# Antibody swaps against a bacterial GIY-YIG domain-containing protein

The target is a bacterial GIY-YIG domain-containing protein: MNYIYILFSNKDKRTYVGSTTDLNRRLSEHQTGKVKATKYRRPLILIYYEKYVSLKEARKREKYLKSSAGRKFIKKNNIVKYNGE

The starting antibody Fv, numbered sequentially along each chain: VH: EVQLVESGGGLVQPGGSLRLSCAASGFTFSDYYMNWVRQAPGKGLEWVGEIYNSEQSQTTHYAESVKGRFTISRDDSKNSLYLQMNSLKTEDTAVYYCARSSDSFLGRDNPELGLAPWGQGTTVTVSS VL: DIVMTQTPLSLSVTPGQPASISCKSSQSLNLFQQYILLNWVLQKPGQSPQRLIYEASNRASGVPDRFSGSGSGTDFTLKISRVEAEDVGVYYCMQFMALPTFGQGTKLEIK

The predicted pose of the binder on its target:
């Protein structure tokens, strides 16, 4: 199983898109500061994920979600949780 | 009111084909993933497959028991989900349900994750 | 695939008495520390399935408070504090951490 995931940073109020074959292991790495790209953006919450059996489809989807069109999709669907408190 | 209504079930011979439909209303169909789940007579529930929404190129996944024989598709302009069943076997005899998926939107306020609602089901009988 | 194992497979209960159903998964259903990807589903006689519980412990809309879910990781329990005649049916646990799979079902009958 290939997972595409979106994290939300409570620190900077922005998202991070990633992919993994082991979602719980990868999320643990993000939360414990083992991922350079998100280390200084913690705390992070998981706000979205997708499952793909095909690696080809997972890579295609990850590329899309990192694009400007993918950012519009994220905004349109209210994927970012409102968490003002 | 959110509703799902399946149709197209019937009697078919082994090796035959059948196309099921699921009509959706009461929600923005194009925003949601859709699923097929079946139940053989006297048996439990078995997930058949899923289709993602239009923005994900309508990616599909299937249970191993139906892979290569069943095809899930959708027409968002008609708020309709389809299951094309080919090379039918007697073990495909079941009530077929469609169900909406909400499991991809974890960050929305109070999402009720999983499969809901479910349709009423349509019966497929594969018999000589 | 994630295997879901329910016990018991059949349960006969006197009205007004409690009932308890166990569900075990072959892998953790905890999505880190944020979500539990487990539903409980009820299918009453002659009816389509309906979701009872989401995220292991949250009652779906319209579900009576005599139903409660608990557990995390691989071990989950559905309890009915006082069984009523309308509770008859088959109860399934379902996971969606991976491709969805169901438990075998637990048939609840009135004694």
């Amino acid at each position: 199983m290939n997972y595409i995931y979106i994290l939300f940073s409570n620190k900077d109020k922005r998202t991070y898109v990633g992919s993994t074959t082991d979602l719980n292991r990868r999320l643990s790495e993000h939360q414990t500061g083992k991922v350079k790209a998100t280390k200084y953006r913690r705390p992070l919450i998981l706000i979205y994920y997708e499952k793909y059996v095909s690696l080809k489809e997972a890579r295609k989807r990850e590329k899309y979600l990192k694009s400007s069109a993918g950012r519009k999709f994220i905004k349109k669907n209210n994927i970012v949780k409102y968490n003002g408190e | 009111e959110v509703q799902l209504v399946e149709s197209g079930g019937g009697l078919v011979q082994p090796g035959g084909s059948l196309r099921l439909s699921c009509a959706a209303s009461g929600f923005t169909f194009s925003d949601y993933y859709m699923n097929w789940v079946r139940q053989a007579p006297g048996k439990g529930l078995e997930w058949v497959g899923e289709i993602y929404n239009s923005e994900q190129s309508q990616t599909t996944h299937y249970a191993e028991s139906v892979k290569g024989r069943f095809t899930i598709s959708r027409d968002d302009s008609k708020n309709s989900l389809y299951l094309q069943m080919n090379s039918l076997k007697t073990e495909d005899t079941a009530v077929y349900y469609c169900a909406r998926s909400s499991d991809s939107f974890l960050g929305r306020d109070n999402p009720e994750l999983g499969l809901a609602p479910w349709g009423q089901g349509t019966t497929v009988t594969v018999s000589s | 695939d994630i295997v879901m194992t329910q016990t018991p497979l059949s349960l006969s209960v006197t009205p007004g008495q409690p009932a308890s159903i166990s569900c075990k998964s072959s892998q953790s259903l905890n999505l880190f520390q944020q979500y539990i990807l487990l539903n409980w589903v009820l299918q009453k006689p002659g009816q389509s399935p309906q979701r009872l519980i989401y995220e292991a412990s949250n009652r779906a809309s319209g579900v009576p408070d005599r139903f409660s879910g608990s557990g995390s990781g691989t071990d989950f329990t559905l309890k009915i504090s006082r069984v009523e005649a309308e509770d008859v049916g088959v109860y399934y646990c379902m996971q969606f951490m991976a491709l969805p799979t169901f438990g075998q079902g637990t048939k609840l009958e009135i004694k």

Every structure and every effect on binding described here is computed rather than measured.

## Round 1: heavy E55K + S104P

Heavy E55 in CDR-H2 lies against target F73 and forms a salt bridge with target K76, while heavy S104 in CDR-H3 touches target Y48 and hydrogen-bonds to the target Y49 backbone. What happens when they become lysine and proline?

The variant ranks about the same, so the start remains the parent sequence. Heavy K55 trades those contacts for a hydrogen bond to target N77, keeping a backbone bond to target R61, and heavy P104 finds no stable partner. The contacts do not explain why the losses cost so little.

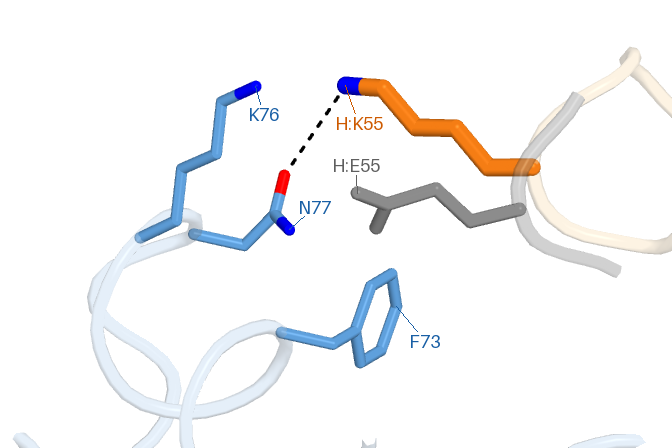
Heavy E55K, with the old side chain gray, the new one orange, and target F73, K76 and N77 blue. Dashes in these pictures mark polar contacts in a single prediction; the discussion ignores those that don't recur across predictions.

## Round 2: heavy E55D + light L31F

Light L31 in CDR-L1 nestles among target L23, L46 and Y49. What if it grows to phenylalanine while heavy E55, the partner of target K76, shortens to aspartate?

The pair is predicted to strengthen binding, and both swaps enter the parent sequence. Light F31 additionally reaches target Y3, while heavy D55 stays against target F73 but lacks the salt bridge in this model. Either swap could be responsible for the gain.

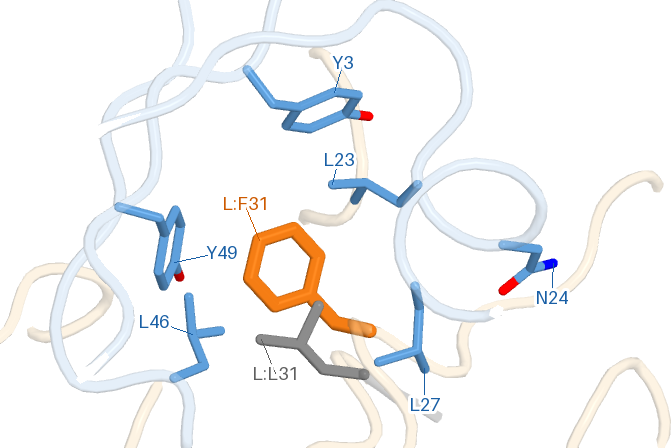
Light L31F among target Y3, L23, L46 and Y49.

## Round 3: heavy Y52E + L106S

Heavy Y52 in CDR-H2 rests against target K51 and Y52 and hydrogen-bonds to the former's backbone. Heavy L106 in CDR-H3 currently just grazes target Y48. How do glutamate and serine fare in their places?

They rank far worse and are dropped. No reliable bound arrangement emerges, so there are no new contacts to interpret. Replacing an aromatic ring and a leucine with polar groups plausibly removes too much hydrophobic surface.

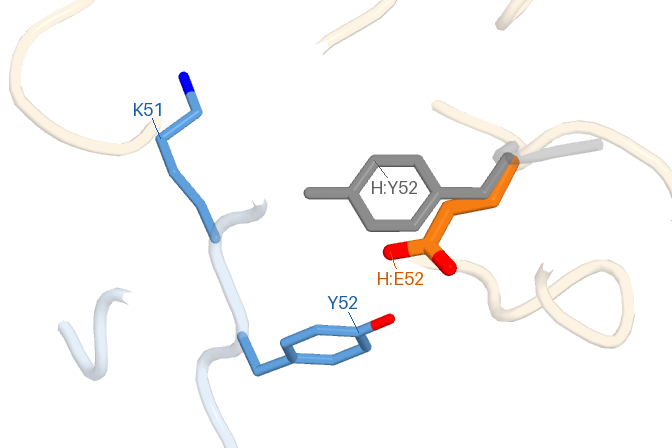
Heavy Y52E near target K51 and Y52, with the variant overlaid on the parent's pose.

## Round 4: heavy Y52K + D103P

Suppose heavy Y52, beside target K51 and Y52, becomes lysine instead, and proline replaces heavy D103 in CDR-H3, whose backbone hydrogen-bonds to target Y49. Which way does the ranking move?

The variant scores below the parent sequence, which stays. Heavy K52 keeps the hydrogen bond and still touches target Y52, but no longer packs against target K51. Heavy P103 only brushes target Y48, although heavy L106 gains a backbone bond to target I47. Losing the aromatic ring may outweigh that gain.

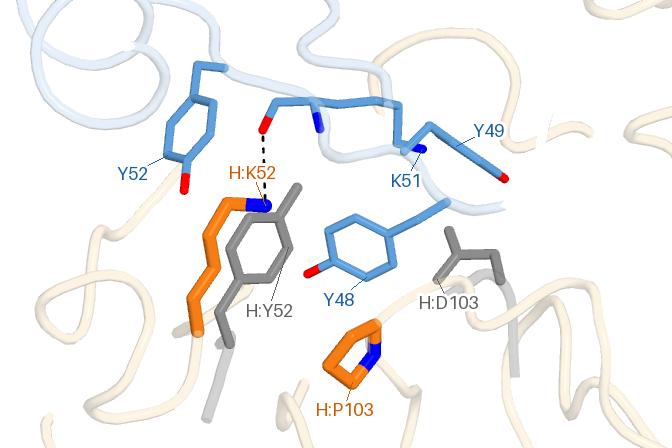
Heavy Y52K + D103P with target Y48, Y49, K51 and Y52.

## Round 5: light L37E

Light L37 in CDR-L1 is only just within reach of target Y49. What does a glutamate do here?

It makes a far poorer predicted binder and is set aside. Light E37 touches and hydrogen-bonds to target Y49, but elsewhere packing is lost, including heavy Y52 against target K51 and heavy H61 against target Y52. A partly buried charge probably costs more in lost hydration than the hydrogen bond repays.

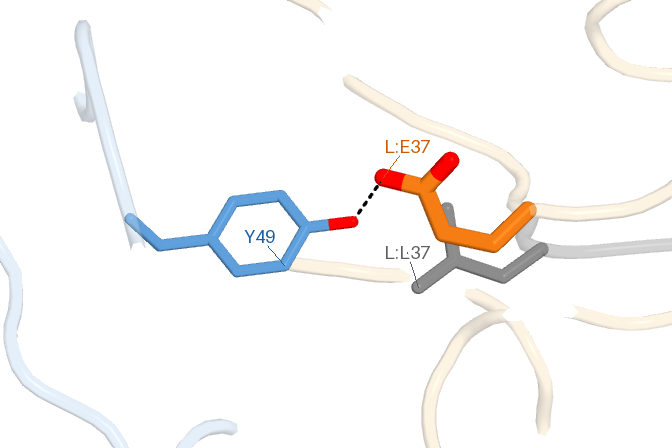
Light L37E beside target Y49.

## Round 6: heavy D103P + light L37V

Heavy D103 bonds to target Y49 through its backbone, and light L37 skims the same tyrosine. What comes of pairing proline at the first position with valine at the second?

This combination ranks better and becomes the parent sequence. Neither new residue makes much contact, but heavy S104 now leans on target Y49, and heavy L106 packs against target I47 and pairs with its backbone. Proline may shape CDR-H3 to fit this strand, since the same contacts appear in round 4, though the valine's share cannot be separated.

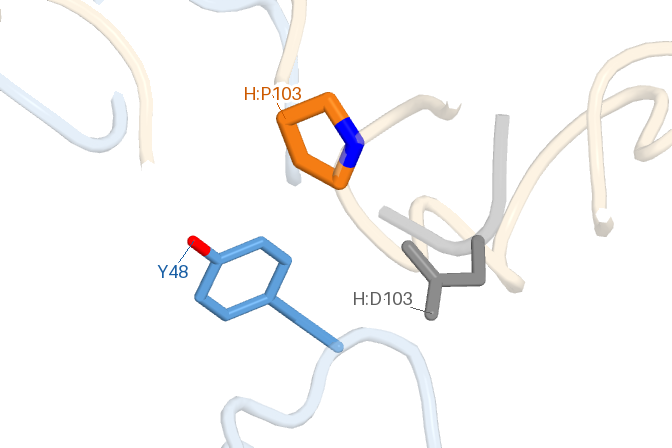
Heavy D103P near target Y48, with the earlier binder overlaid on the variant's pose.

## Round 7: heavy P103V

Heavy P103 has only a glancing contact with target Y48. Does it matter if valine takes over?

The swap is predicted to weaken binding, so proline stays. Heavy V103 has no lasting contact with the target, although CDR-L1 picks up some. Because proline's ring restricts the backbone, its advantage over valine likely lies in loop shape.

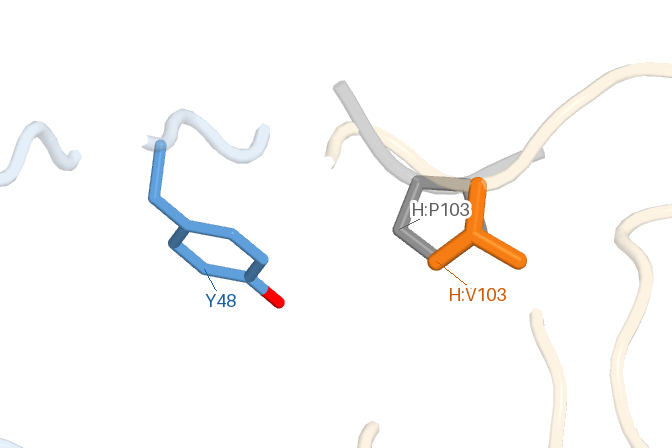
Heavy P103V next to target Y48.

## Round 8: heavy L106Y + light F32L

Heavy L106 now lies across target L46, I47 and Y49, and light F32 in CDR-L1 covers target L27, S28 and Q31 on a helix. What if the leucine becomes tyrosine and the phenylalanine becomes leucine?

The result scores far below the parent sequence, and neither swap is kept. Heavy Y106 merely grazes target I47, Y48 and Y82 and loses its backbone pairing, while light L32 holds only target L27. The tyrosine may fit the strand poorly, the leucine may cover too little helix, or both.

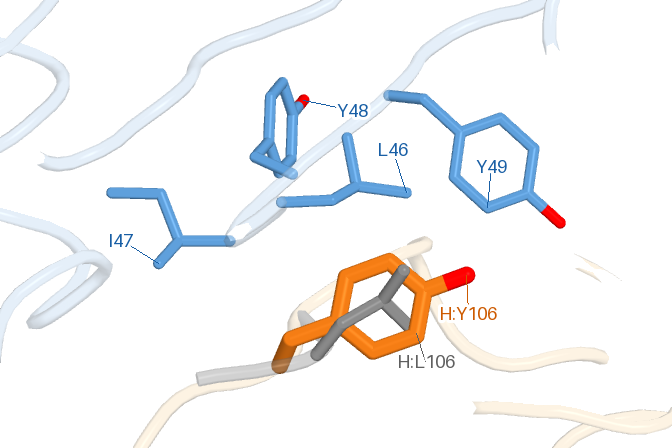
Heavy L106Y along target L46, I47, Y48 and Y49.

## Round 9: light F31L

Light F31 currently touches target L23, N24 and Y49. How does the original leucine compare when restored on its own?

Leucine gives a better predicted binder and joins the parent sequence. Light L31 contacts target L23, L46 and Y49, light F32 regains a backbone hydrogen bond to target N24, and light Q34 packs against target L46 and bonds to its backbone. The smaller side chain seems to let its neighbours settle. This hints that heavy E55D supplied the gain in round 2, although the surrounding sequence has since changed.

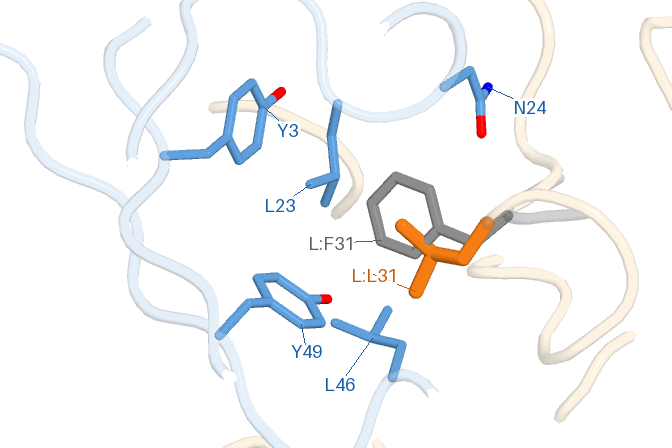
Light F31L with target Y3, L23, N24, L46 and Y49.

## Round 10: heavy Y52W + R108Y

Heavy Y52 sits against target Y52 and bonds to the target K51 backbone, while heavy R108 in CDR-H3 bonds to the target N77 backbone. What do tryptophan and tyrosine bring?

They are predicted to weaken binding greatly, and the parent sequence stands. Heavy W52 spreads over target E50, K51 and Y52 without the hydrogen bond, and heavy Y108 just skims target V80. Nearby heavy D55, Q56 and H61 also lose contacts, suggesting that the larger ring may displace CDR-H2.

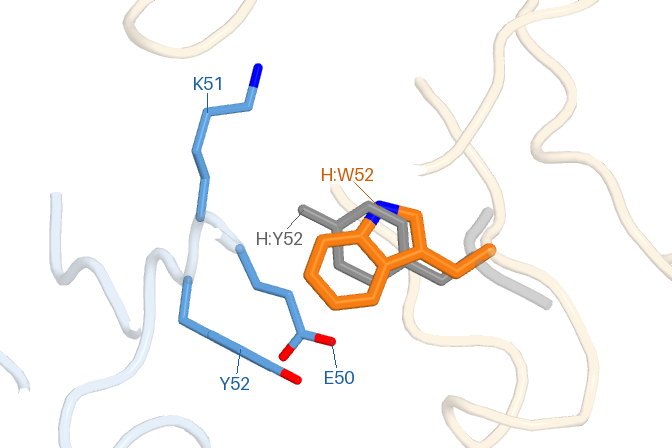
Heavy Y52W beside target E50, K51 and Y52.

## Round 11: light A98E + L99F

In CDR-L3, the backbone of light A98 hydrogen-bonds to target K51, and light L99 touches target M1 and V53. What follows from installing glutamate and phenylalanine?

Predicted binding is essentially unchanged, and the pair is not adopted. Both positions keep their contacts, and light E98 forms no salt bridge with target K51. Phenylalanine apparently does the same hydrophobic job as leucine.

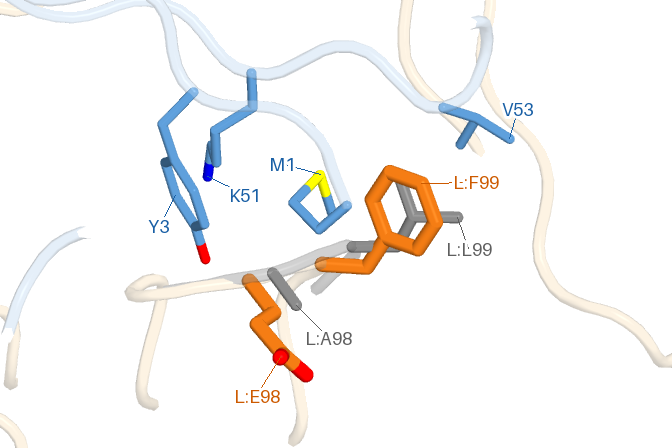
Light A98E + L99F with target M1, Y3, K51 and V53.

## Round 12: heavy L113K + light L99I

Heavy L113 in CDR-H3 has no persistent target contact, whereas light L99 spans target M1 and V53. Where do lysine and isoleucine leave the design?

It ranks worse, so both leucines remain. Light I99 keeps target M1 but loses V53, and heavy K113 still has no steady partner. Isoleucine's branching may limit its reach, or lysine may disturb the antibody's own loop packing.

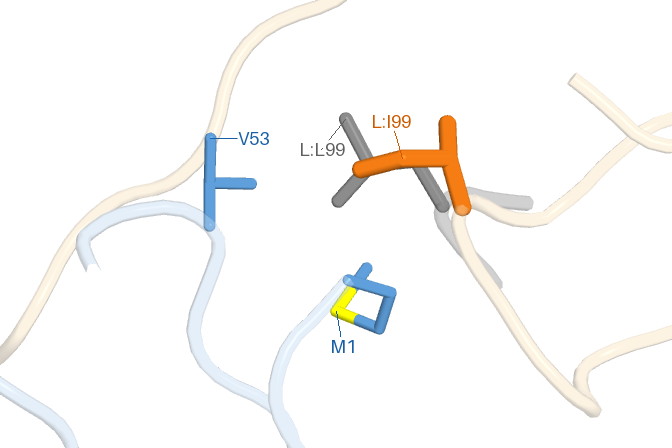
Light L99I near target M1 and V53.

## Round 13: light A98Q

Light A98 meets target K51 through a backbone hydrogen bond. What changes with glutamine alone?

The variant scores about level with the parent sequence, which is retained. Light Q98 makes the same bond, as glutamate does in round 11. The side chain probably matters little because the backbone does the work.

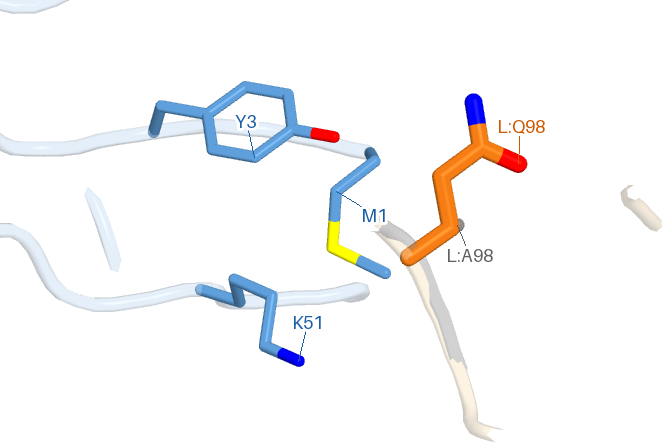
Light A98Q with target M1, Y3 and K51.

## Round 14: heavy S104L + L106F

Heavy S104 touches target Y49, and heavy L106 covers target L46, I47 and Y49. How does this strand respond to the bulkier leucine and phenylalanine?

The variant is a poorer predicted binder and goes no further. Both residues keep their contacts, and heavy L104 adds backbone pairing with target Y49. However, hydrogen bonds disappear between heavy G107 and target I47, heavy R108 and target N77, and light F32 and target N24. The added bulk may push these neighbours out of alignment.

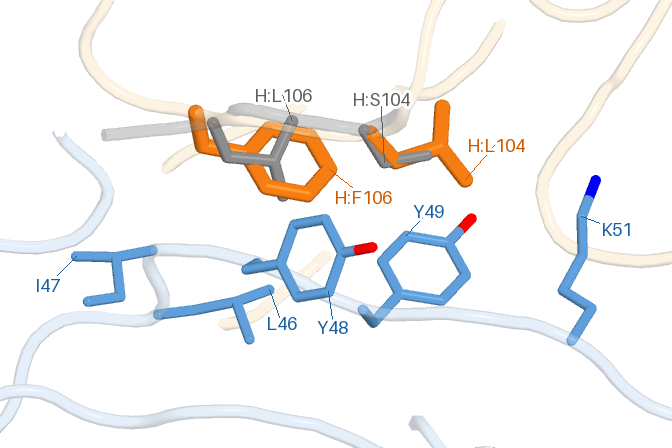
Heavy S104L + L106F along target L46, I47, Y48 and Y49.

## Round 15: heavy T59K + light L99T

Heavy T59 in CDR-H2 leans on target Y52, and light L99 on target M1 and V53. What is the effect of lysine at the first and threonine at the second?

The design ranks far worse and is discarded. Heavy K59 gains a salt bridge to target E57, but light T99 scarcely reaches target M1, and heavy Y52 and H61 both stop packing against target Y52. The new charge pair seemingly cannot make up for the lost packing.

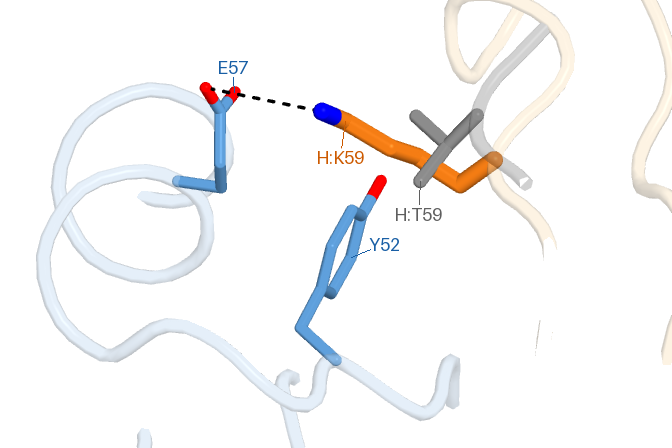
Heavy T59K beside target Y52 and E57.

## Round 16: heavy S104G + D109L

Heavy S104 rests on target Y49, and heavy D109, further along CDR-H3, lightly brushes target N83. What happens with glycine and leucine?

The ranking hardly moves, and the parent sequence carries on. Heavy G104 pairs with the target Y49 backbone, heavy L109 makes no stable contact, and heavy D55 loses the salt bridge to target K76 that it has in the current parent. The gains and losses may roughly cancel.

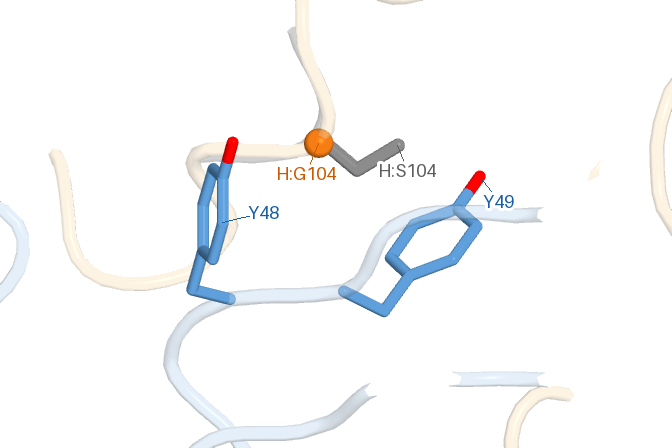
Heavy S104G next to target Y48 and Y49.

## Round 17: heavy F105V + G107V

In CDR-H3, heavy F105 lies among target Y48, N77 and I79, and heavy G107 pairs with the target I47 backbone. What if both become valine?

Predicted binding stays about the same, and neither swap is carried forward. Heavy V105 retains target Y48 and I79, while heavy V107 exchanges its backbone bond for packing against target I47 and K81. That packing, with new backbone pairing between heavy S104 and target Y49, may offset the losses.

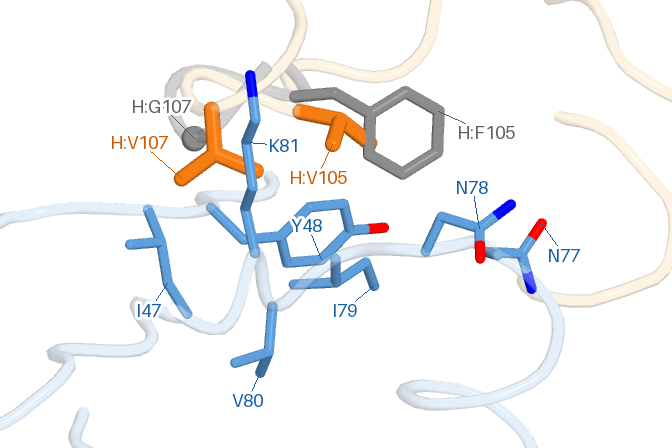
Heavy F105V + G107V among target I47, Y48, N77, I79 and K81.

## Round 18: heavy Y33S

Heavy Y33 in CDR-H1 makes only faint contact with target Y48 and E50. How does serine do in its place?

It scores below the parent sequence, so tyrosine stays. Heavy S33 has no steady hold on the target, and hydrogen bonds are lost from heavy Q56, G107 and R108 to target Y48, I47 and N77, respectively. The ring probably braces the neighbouring loops.

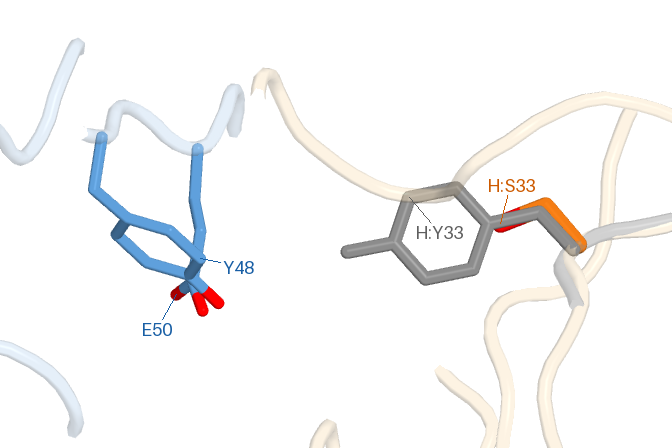
Heavy Y33S near target Y48 and E50.

## Heavy E55D + D103P + light L37V

The best design is the parent sequence from round 9, a far better predicted binder than the start, with a confidently modelled interface: VH: EVQLVESGGGLVQPGGSLRLSCAASGFTFSDYYMNWVRQAPGKGLEWVGEIYNSDQSQTTHYAESVKGRFTISRDDSKNSLYLQMNSLKTEDTAVYYCARSSPSFLGRDNPELGLAPWGQGTTVTVSS VL: DIVMTQTPLSLSVTPGQPASISCKSSQSLNLFQQYIVLNWVLQKPGQSPQRLIYEASNRASGVPDRFSGSGSGTDFTLKISRVEAEDVGVYYCMQFMALPTFGQGTKLEIK

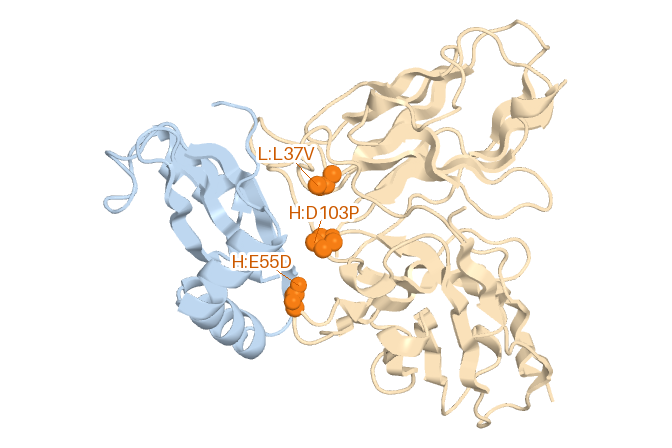
The whole complex, with the target pale blue, the antibody pale orange, and heavy D55, heavy P103 and light V37 as orange spheres.

So what does this target want from a binder? The predictions favor loops that fit closely along its strand from I45 to Y52, combining backbone hydrogen bonds with hydrophobic packing. In CDR-H3, that means leucine at heavy 106, a hydrophobic residue at heavy 105, and proline over valine at heavy 103. Around target K51 and Y52, they favor tyrosine at heavy 52, supported by heavy T59 and framework H61, while heavy D55 faces target F73 and K76.

On the light chain, the predictions favor leucine over phenylalanine at 31, phenylalanine at 32 against the target helix, a small nonpolar residue at 37, and a hydrophobic side chain at 99 that reaches both target M1 and V53. Light 98 bonds through its backbone and tolerates change.

The clearest things to avoid are glutamate at light 37 and serine in place of the ring at heavy 33. Every variant replacing heavy Y52 or L106 also ranks worse, though always alongside another swap. Across these predictions, a new hydrogen bond or salt bridge tends not to pay when the neighbouring residues lose their fit.